# A Nanobody Against an ASCH Domain-Containing Protein, Swap by Swap

The target is an ASCH domain-containing protein from Coriobacteriia, and the binder is a nanobody.

Target sequence: MKAISVLPIWGTFFLFGAKSIECRTWQTSHRGDLLICTSSRREPGGISGHAVCVAKLVDIVPFRKKHLELACMDEMPAKPSYAWILEDVRLIRPFPVKGKLRIYEVDEPVEVMSEPVANLSRRAEKEALDVINELYFPLVHFGDDPDARELWS

Starting binder sequence: EVQLVESGGGLVQPGGSLRLSCTTSTSIRRFIAMGWYRQAPGKQRELVASIGLNDNTKYADSMKGRFTISRDNARNTVFLEMNNLTTEDTAVYYCNARRYSETDGFKDYWGQGTQVTVSS

Computed backbone of the complex, before any changes:
């Protein structure tokens, strides 16, 4: 499966359905399933060095102000950039991965554990929270950061 | 720019109930936590209740059992249901929201406040 790496905190915002646009200065011809992996950086509130979710890359367009919200960005990027439009972000059984730059292949099987997180029914939302608490929460690095604890509490 | 708009405050008799609402100008999912603080005259602002991204709730000890926080992601709204109100609950109630950005880290946003007055 094609994959990209993000900082661990952005992986967390994908999982909670807050993020569905990725901002990059480069493009790809790839469309369809894209595995979201987290870098090895230890960030409070993040899961490091894992494949954490899968999304459907449906389009890449010039990044504009309307993309800021779903990209979880407060300001426009300093350089001309592209919005990678992701749909159907789904929870998976997370697994360790050694991240690489740009787009790369991950050969491990991907086990989808949820319906798309952005449009969950009340029942599906409860099931997704159970998955998060059982499979993701044990992997989170908190340190002594109260904001990181708040994010997951 | 993030804007938080409170509503539902007003005058109520002791033992009464109110429901406060706070609507955000952005997706509620952008906030790692949302909640309510209150400030009575001559007192410091204090936490009333908060709710996180995973719907976990926290309450100040004095509010447990009387107040309920909830959220509606589709309407970008957080609610505070307040029951069995007493004159001690008279205060300005502020909506608070906290989010993360790469450039600023964790940042708080505040509403302008809504007055709750409990008197006979």
């Amino acid at each position: 499966m094609k994959a990209i790496s993000v900082l661990p905190i952005w992986g967390t915002f994908f999982l909670f359905g807050a993020k569905s646009i990725e901002c990059r200065t480069w493009q790809t011809s790839h469309r369809g399933d894209l595995l979201i992996c987290t870098s090895s950086r230890r960030e409070p509130g993040g899961i490091s060095g894992h494949a954490v979710c899968v999304a459907k890359l449906v389009d890449i367009v010039p990044f504009r102000k309307k993309h800021l919200e779903l990209a979880c960005m407060d300001e426009m990027p300093a350089k001309p950039s592209y919005a990678w439009i992701l749909e159907d972000v789904r929870l998976i059984r997370p697994f360790p991965v050694k991240g690489k730059l740009r787009i790369y292949e991950v050969d491990e099987p991907v086990e989808v554990m949820s319906e798309p997180v952005a449009n969950l029914s009340r029942r599906a939302e409860k099931e997704a929270l159970d998955v998060i608490n059982e499979l993701y929460f044990p992997l989170v690095h908190f340190g002594d950061d109260p904001d990181a604890r708040e994010l997951w509490s | 720019e993030v804007q938080l708009v409170e509503s539902g405050g007003g005058l109520v008799q002791p033992g009464g109930s109110l429901r406060l609402s706070c609507t955000t100008s952005t997706s509620i999912r952008r906030f790692i936590a949302m909640g309510w603080y209150r400030q009575a005259p001559g007192k410091q602002r204090e936490l009333v209740a908060s709710i996180g991204l995973n719907d976990n709730t926290k309450y100040a000890d004095s509010m447990k059992g009387r107040f309920t926080i909830s959220r509606d992601n589709a309407r970008n709204t957080v609610f505070l249901e307040m029951n069995n109100l007493t004159t001690e609950d008279t205060a300005v109630y502020y909506c608070n929201a906290r989010r993360y950005s790469e450039t600023d880290g964790f940042k708080d946003y505040w509403g302008q406040g809504t007055q709750v007055t409990v008197s006979s």

Every structure here is computed, and whenever a swap is said to strengthen or weaken binding, that is a model's forecast, not a laboratory measurement.

## 1. E102Y in CDR3

Residues are numbered straight along each chain as shown, not by an antibody scheme. The starting nanobody is the first parent. In its CDR3 loop, binder E102 lies against W10 of the target. The candidate replaces this acidic, flexible side chain with an aromatic one, tyrosine.

Predicted affinity falls, so the parent keeps E102. The model cannot settle on a position for Y102, which leaves no new contacts to read. A plausible reason is that a bulky ring fits less easily here than a slim, charged chain.

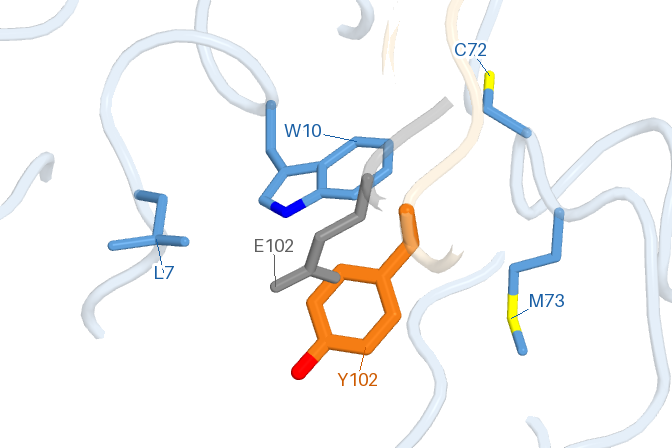
Close-up of E102Y, with the old side chain in gray, the new one in orange, and target residues L7, W10, C72 and M73 in blue. Here and below, any dashes link polar atoms that lie close in one sampled model; a bond that most other predictions lack is treated as absent in the text.

## 2. A33V in CDR1

Binder A33 rests against target E150. Valine keeps the position nonpolar but adds a little bulk.

Predicted affinity rises, and V33 becomes part of the parent. Oddly, V33 itself makes only light contact with E150. The changes appear elsewhere: binder N54 gains a hydrogen bond to target N133, and binder D55 no longer sits close to target E125, which carries the same negative charge. Relief of that repulsion may contribute, though the contacts at position 33 do not explain the gain.

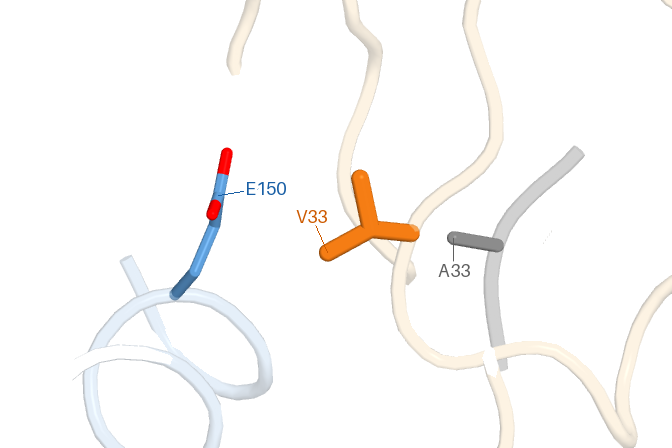
Close-up of A33V beside target residue E150.

## 3. G52S in CDR2

Binder G52 has no side chain beyond a hydrogen and makes no steady contact with the target. Serine adds a small polar group.

Predicted affinity rises again, and the parent now carries both V33 and S52. The new serine only grazes target E150, L151 and S153. Its hydroxyl offers hydrogen-bonding ability that glycine's side chain lacks, which may be what helps, but contacts this light are thin evidence.

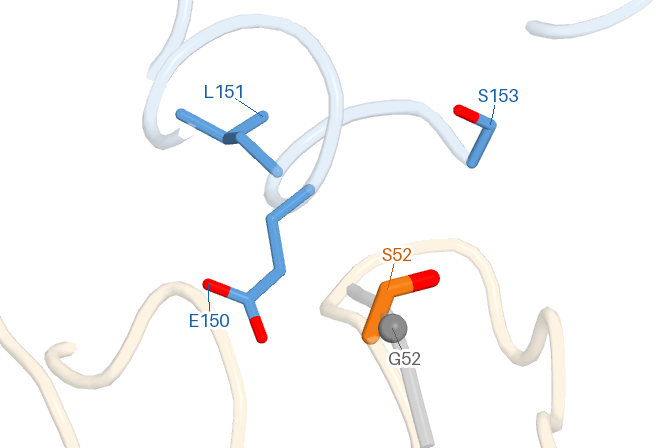
Close-up of G52S near target residues E150, L151 and S153.

## 4. R99E in CDR3

Binder R99 forms a salt bridge with target D74. Glutamate is also a fairly long side chain, but its charge is the opposite.

Predicted affinity falls steeply, and R99 stays in the parent. E99 has no dependable modelled position. The likely reason is simple: where a positive charge was paired with an acid, two negative charges would now repel.

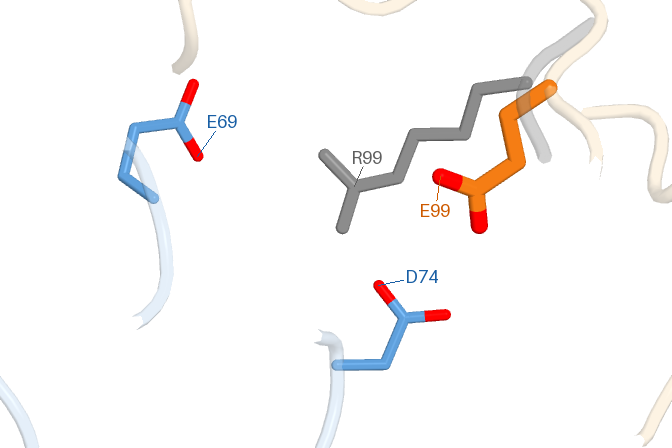
R99E laid onto the earlier design's pose, with target residues E69 and D74.

## 5. T103I in CDR3

Binder T103 has no steady partner on the target. Isoleucine trades its small polar side chain for a larger, greasy one.

Predicted affinity hardly moves, and the parent is unchanged. I103 does find something to touch, leaning on target E75. A nonpolar side chain has little to offer a charged one, which may be why the extra contact brings no predicted benefit.

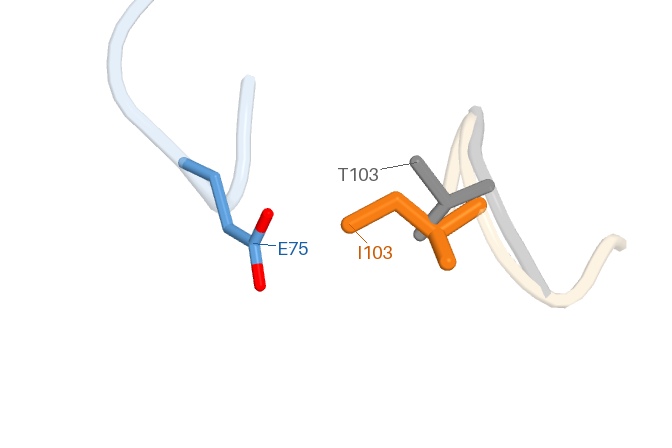
Close-up of T103I beside target residue E75.

## 6. T26Y in CDR1

Binder T26 sits against target E69 near the start of CDR1. The candidate puts a much larger aromatic residue, tyrosine, in its place.

Predicted affinity drops sharply, so T26 remains. The model gives Y26 no reliable placement. Size is the probable problem: a spot filled by a small threonine may not have room for a tyrosine ring.

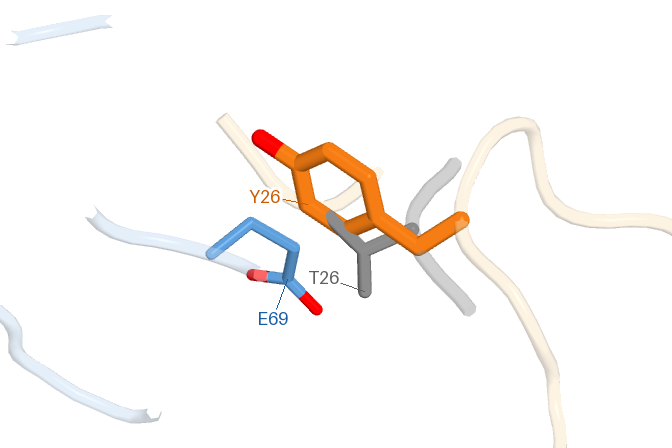
Close-up of T26Y beside target residue E69.

## 7. R98P in CDR3

In the parent, binder R98 makes salt bridges with two target acids, D147 and E150. Proline is uncharged and stiffens the backbone.

The predicted loss of affinity is large, and the parent keeps its arginine. P98 cannot be placed with confidence. Proline cannot form either salt bridge, and its rigidity may also disturb the loop; this swap does not separate the two effects.

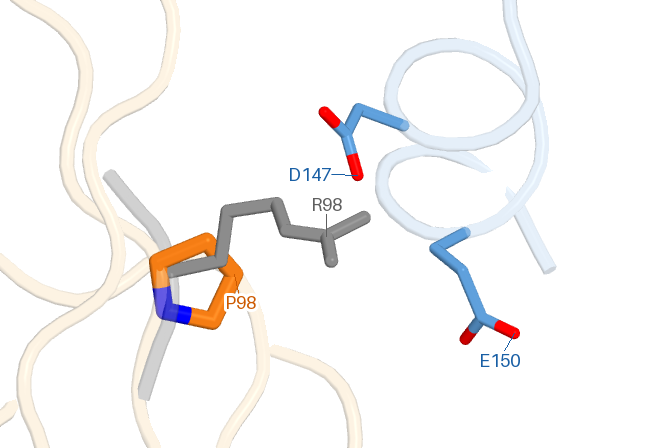
Close-up of R98P near target residues D147 and E150.

## 8. Y100S in CDR3

Binder Y100 lies against three target residues: I9, W10 and F13. Serine is far smaller and has no aromatic ring.

Predicted affinity collapses, and Y100 is retained. Where S100 would sit is unclear in the model. Serine is probably too small and too polar to replace a broad ring against such a nonpolar patch.

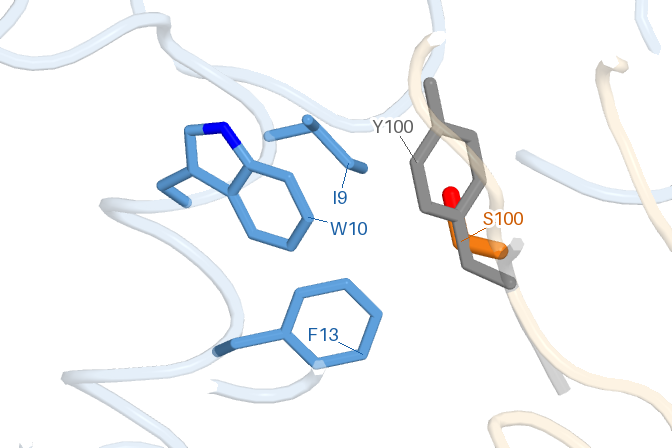
Close-up of Y100S near target residues I9, W10 and F13.

## 9. E102F in CDR3

This candidate returns to binder E102, still resting on target W10. Phenylalanine is aromatic, like the tyrosine tried there before, but has no hydroxyl.

Predicted affinity falls by a wide margin, and E102 holds its place. F102 has no trustworthy position either. An aromatic neighbor for W10 sounds attractive, yet neither ring tried here is favored; bulk without charge seems to suit this spot poorly.

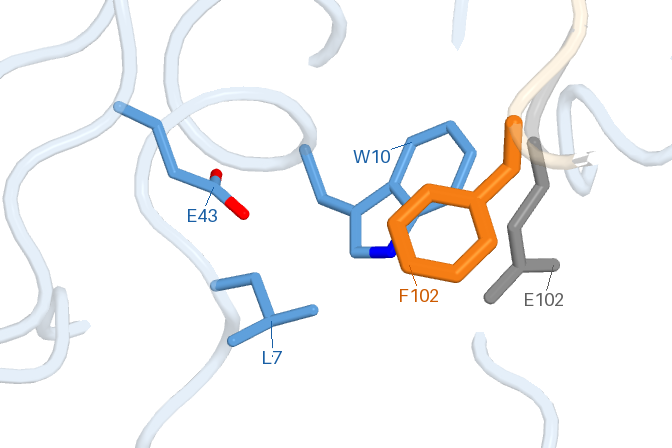
Close-up of E102F near target residues L7, W10 and E43.

## 10. F106Y in CDR3

Binder F106 packs against target D147. Tyrosine keeps the aromatic ring and adds a hydroxyl.

Predicted affinity rises greatly, and Y106 joins V33 and S52 in the parent. Y106 still packs against D147. Elsewhere, the backbones of binder N54 and target L151 now share a hydrogen bond, and binder K58 forms a salt bridge with target E150, while R98 gives up its own bridge to E150. A polar group on the ring may sit more comfortably beside an acid, but the local contact looks too similar to account for so large a gain.

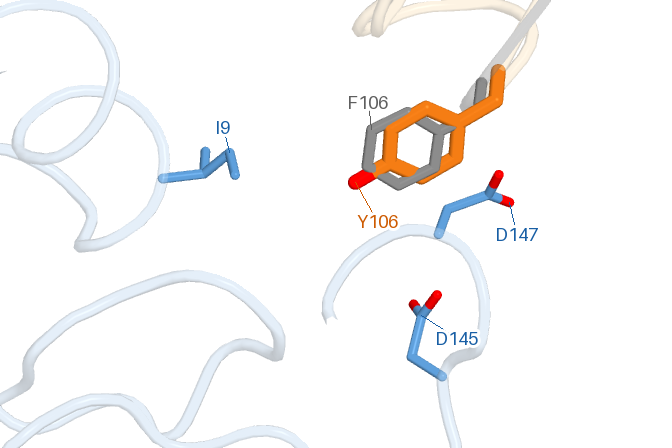
Close-up of F106Y near target residues I9, D145 and D147.

## 11. S52G in CDR2

Binder S52 now makes a side-chain hydrogen bond to the backbone of target L151. This candidate restores the original glycine while leaving V33 and Y106 in place.

Predicted affinity falls heavily, so S52 stays. G52 has no steady contact with the target. Also missing are L53's packing on target F13, N54's backbone hydrogen bond to L151 and K58's salt bridge to E150. The likely cause is the loss of serine's hydroxyl, with its neighbors' contacts weakening alongside.

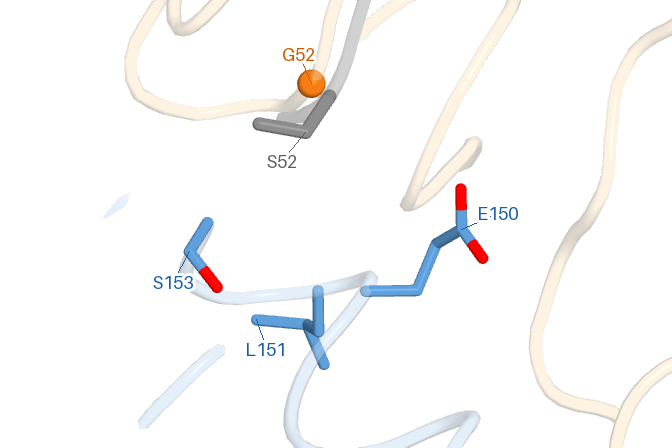
Close-up of S52G near target residues E150, L151 and S153.

## 12. T103D in CDR3

Binder T103 still has no steady target contact. Aspartate is similar in size but brings a negative charge.

Predicted affinity is essentially level, and threonine is kept. D103 comes near target E75, another acid, which would ordinarily be unfavorable. Since a greasy residue and an acidic one both leave the prediction where it was, this position probably lies at the margin of the interface.

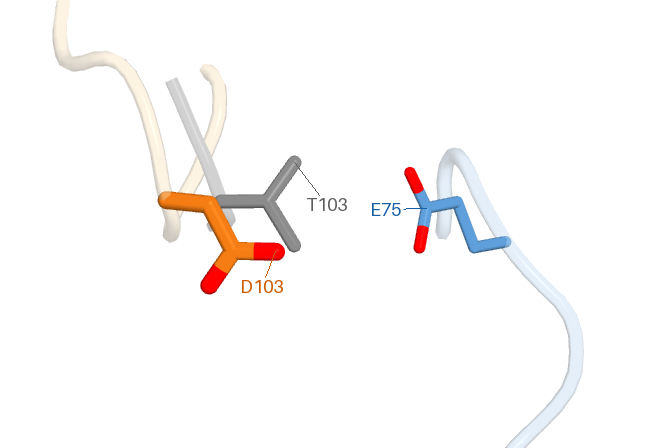
Close-up of T103D beside target residue E75.

## 13. N54D in CDR2

Binder N54 is busy. It packs on target F16 and W152, hydrogen-bonds to N133 and to the backbone of W152, and shares a backbone-to-backbone hydrogen bond with L151. Aspartate has nearly the same size and shape, but it is charged.

Predicted affinity plunges, and N54 remains. The model offers no firm position for D54. With size almost unchanged, the added negative charge is the natural suspect: it is likely to be unwelcome among these largely uncharged partners.

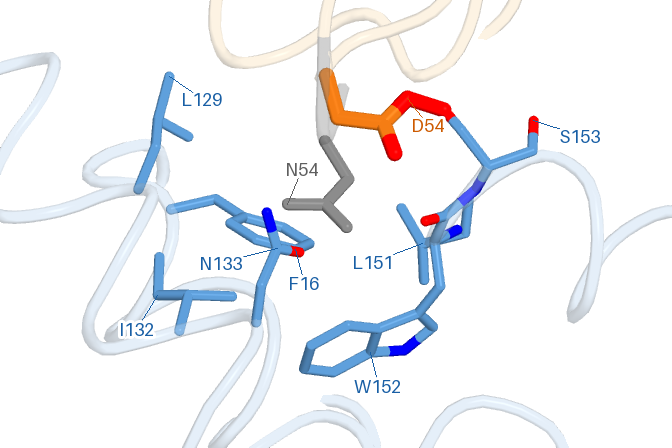
Close-up of N54D near target residues F16, L129, I132, N133, L151, W152 and S153.

## 14. E102R in CDR3

Binder E102 continues to pack on target W10. Arginine is long and flexible too, but positively charged.

The prediction shows no real change, and E102 stays. R102 keeps the packing on W10 and forms a salt bridge with target E43, but it also comes close to target R41, which has the same charge. The attraction and repulsion may roughly cancel. Unlike the two aromatic residues, a flexible charged chain of either sign appears acceptable here.

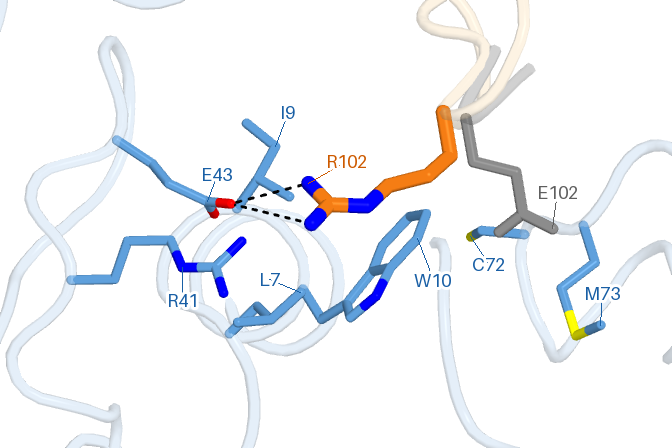
Close-up of E102R near target residues L7, I9, W10, R41, E43, C72 and M73.

## 15. S27N in CDR1

Binder S27 uses its backbone to hydrogen-bond with target E69. Asparagine is larger, and still polar and uncharged.

Predicted affinity stays about where it was, and the parent keeps serine. N27 preserves the backbone hydrogen bond and adds some packing against E69. Because the main contact does not depend on the side chain, it makes sense that this exchange matters little.

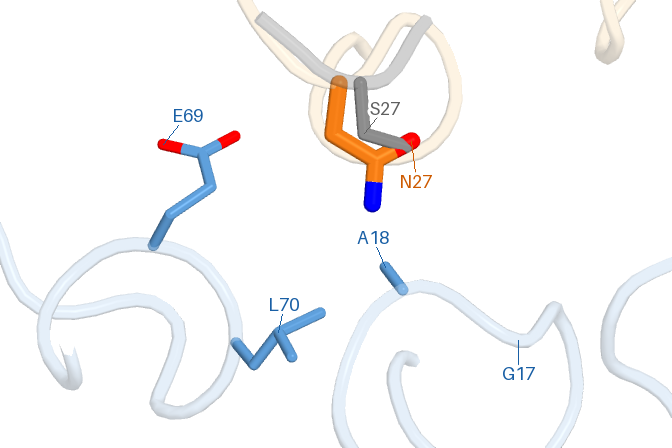
Close-up of S27N near target residues G17, A18, E69 and L70.

## 16. L53Y in CDR2

Binder L53 nestles against target F13, F16 and L151. Tyrosine is bulkier and carries a polar hydroxyl.

Predicted affinity falls dramatically, leaving L53 in the parent. Y53 has no settled place in the model. A compact nonpolar side chain matches these greasy neighbors; tyrosine is probably too large, too polar, or both.

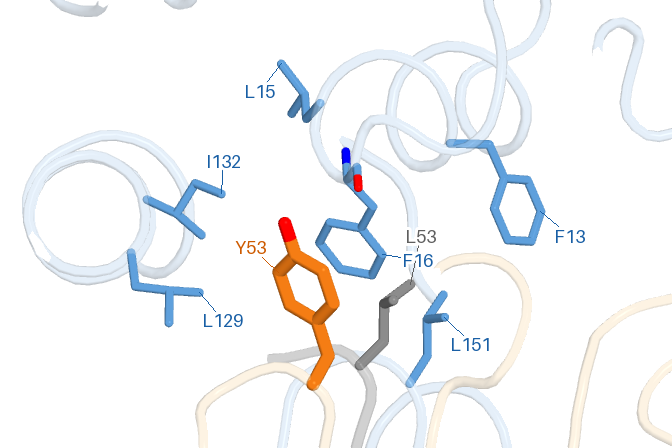
Close-up of L53Y near target residues F13, L15, F16, L129, I132 and L151.

## 17. R29K in CDR1

Binder R29 packs on target G17 and A18, hydrogen-bonds to the backbones of F16 and V117, and forms a salt bridge with E125. Lysine retains the positive charge but has fewer groups for hydrogen bonding.

Predicted affinity is practically unchanged, and arginine stays. K29 keeps only the packing on G17 and A18. The contacts alone would suggest a loss, so they do not explain this result; the retained positive charge may be enough near E125.

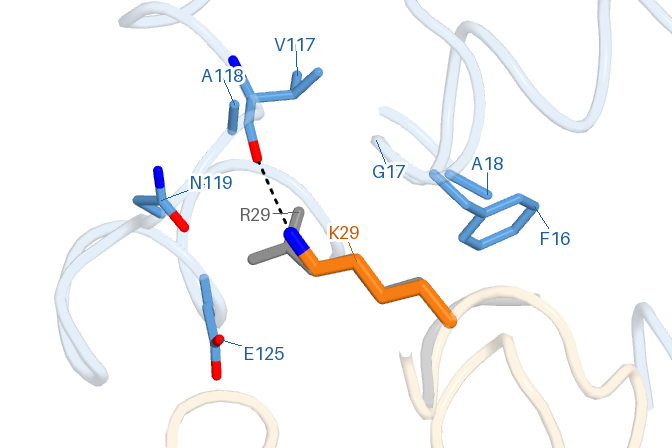
Close-up of R29K near target residues F16, G17, A18, V117, A118, N119 and E125.

## 18. Y106N in CDR3

Binder Y106 packs on target D147. Asparagine is polar but smaller, with no ring.

Predicted affinity falls, though less severely than in the worst cases, and Y106 is kept. N106 does hydrogen-bond to D147, and binder S52 gains packing on L151, but binder I32 loses its contact with target F13. Polarity alone therefore seems insufficient at 106; the ring's bulk probably matters too.

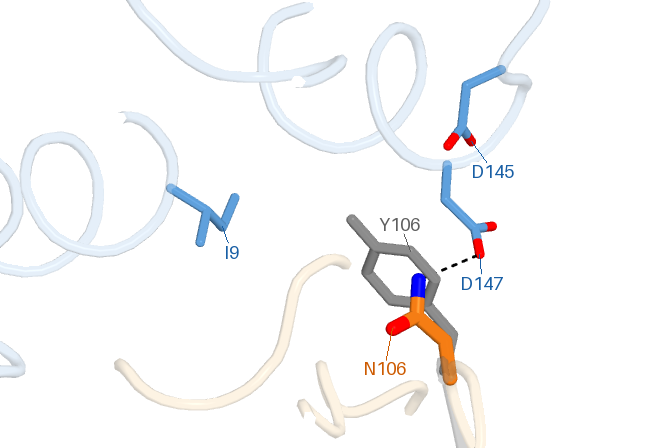
Close-up of Y106N near target residues I9, D145 and D147.

## The final design

The best design by prediction is the starting nanobody with A33V/G52S/F106Y. Its predicted affinity is far higher than the starting binder's, and its modelled interface is confident.

Final binder sequence: EVQLVESGGGLVQPGGSLRLSCTTSTSIRRFIVMGWYRQAPGKQRELVASISLNDNTKYADSMKGRFTISRDNARNTVFLEMNNLTTEDTAVYYCNARRYSETDGYKDYWGQGTQVTVSS

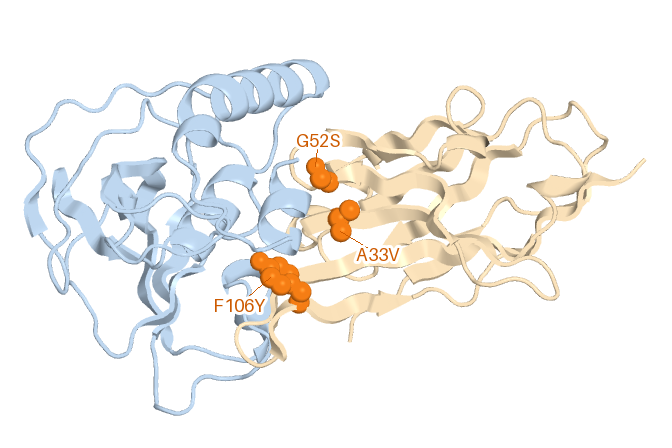
The whole final complex, with the target in pale blue, the binder in pale orange, and the side chains that differ from the start as orange spheres.

## What this target wants from a binder

The predictions favor positive charge opposite the target's acids. Binder R98 and R99 answer D147 and D74, and neither proline at 98 nor glutamate at 99 is tolerated. R30 and K58 make similar pairings with D74 and E150, but were never varied. At 29, arginine and lysine score alike in prediction, so positive charge is a sensible choice there, though nothing else was tried.

The target's greasy patch calls for well-matched nonpolar surface: a broad aromatic at 100 against I9, W10 and F13, and a compact leucine at 53 against F13, F16 and L151. Serine at 100 and tyrosine at 53 both look costly.

CDR2 also needs precise polar groups. Neutral asparagine suits 54, where aspartate fails in prediction. Serine at 52 is favored over glycine in both backgrounds tested. At 106, tyrosine is preferred to phenylalanine and asparagine, which points to a ring with a polar group. Valine at 33 is favored over alanine, for reasons the contacts leave unclear.

Avoid aromatic bulk at 26 and 102; at 102, a flexible charged chain of either sign is predicted to serve. Positions 27 and 103 accept the swaps tried with little predicted effect, so they offer freedom more than gain.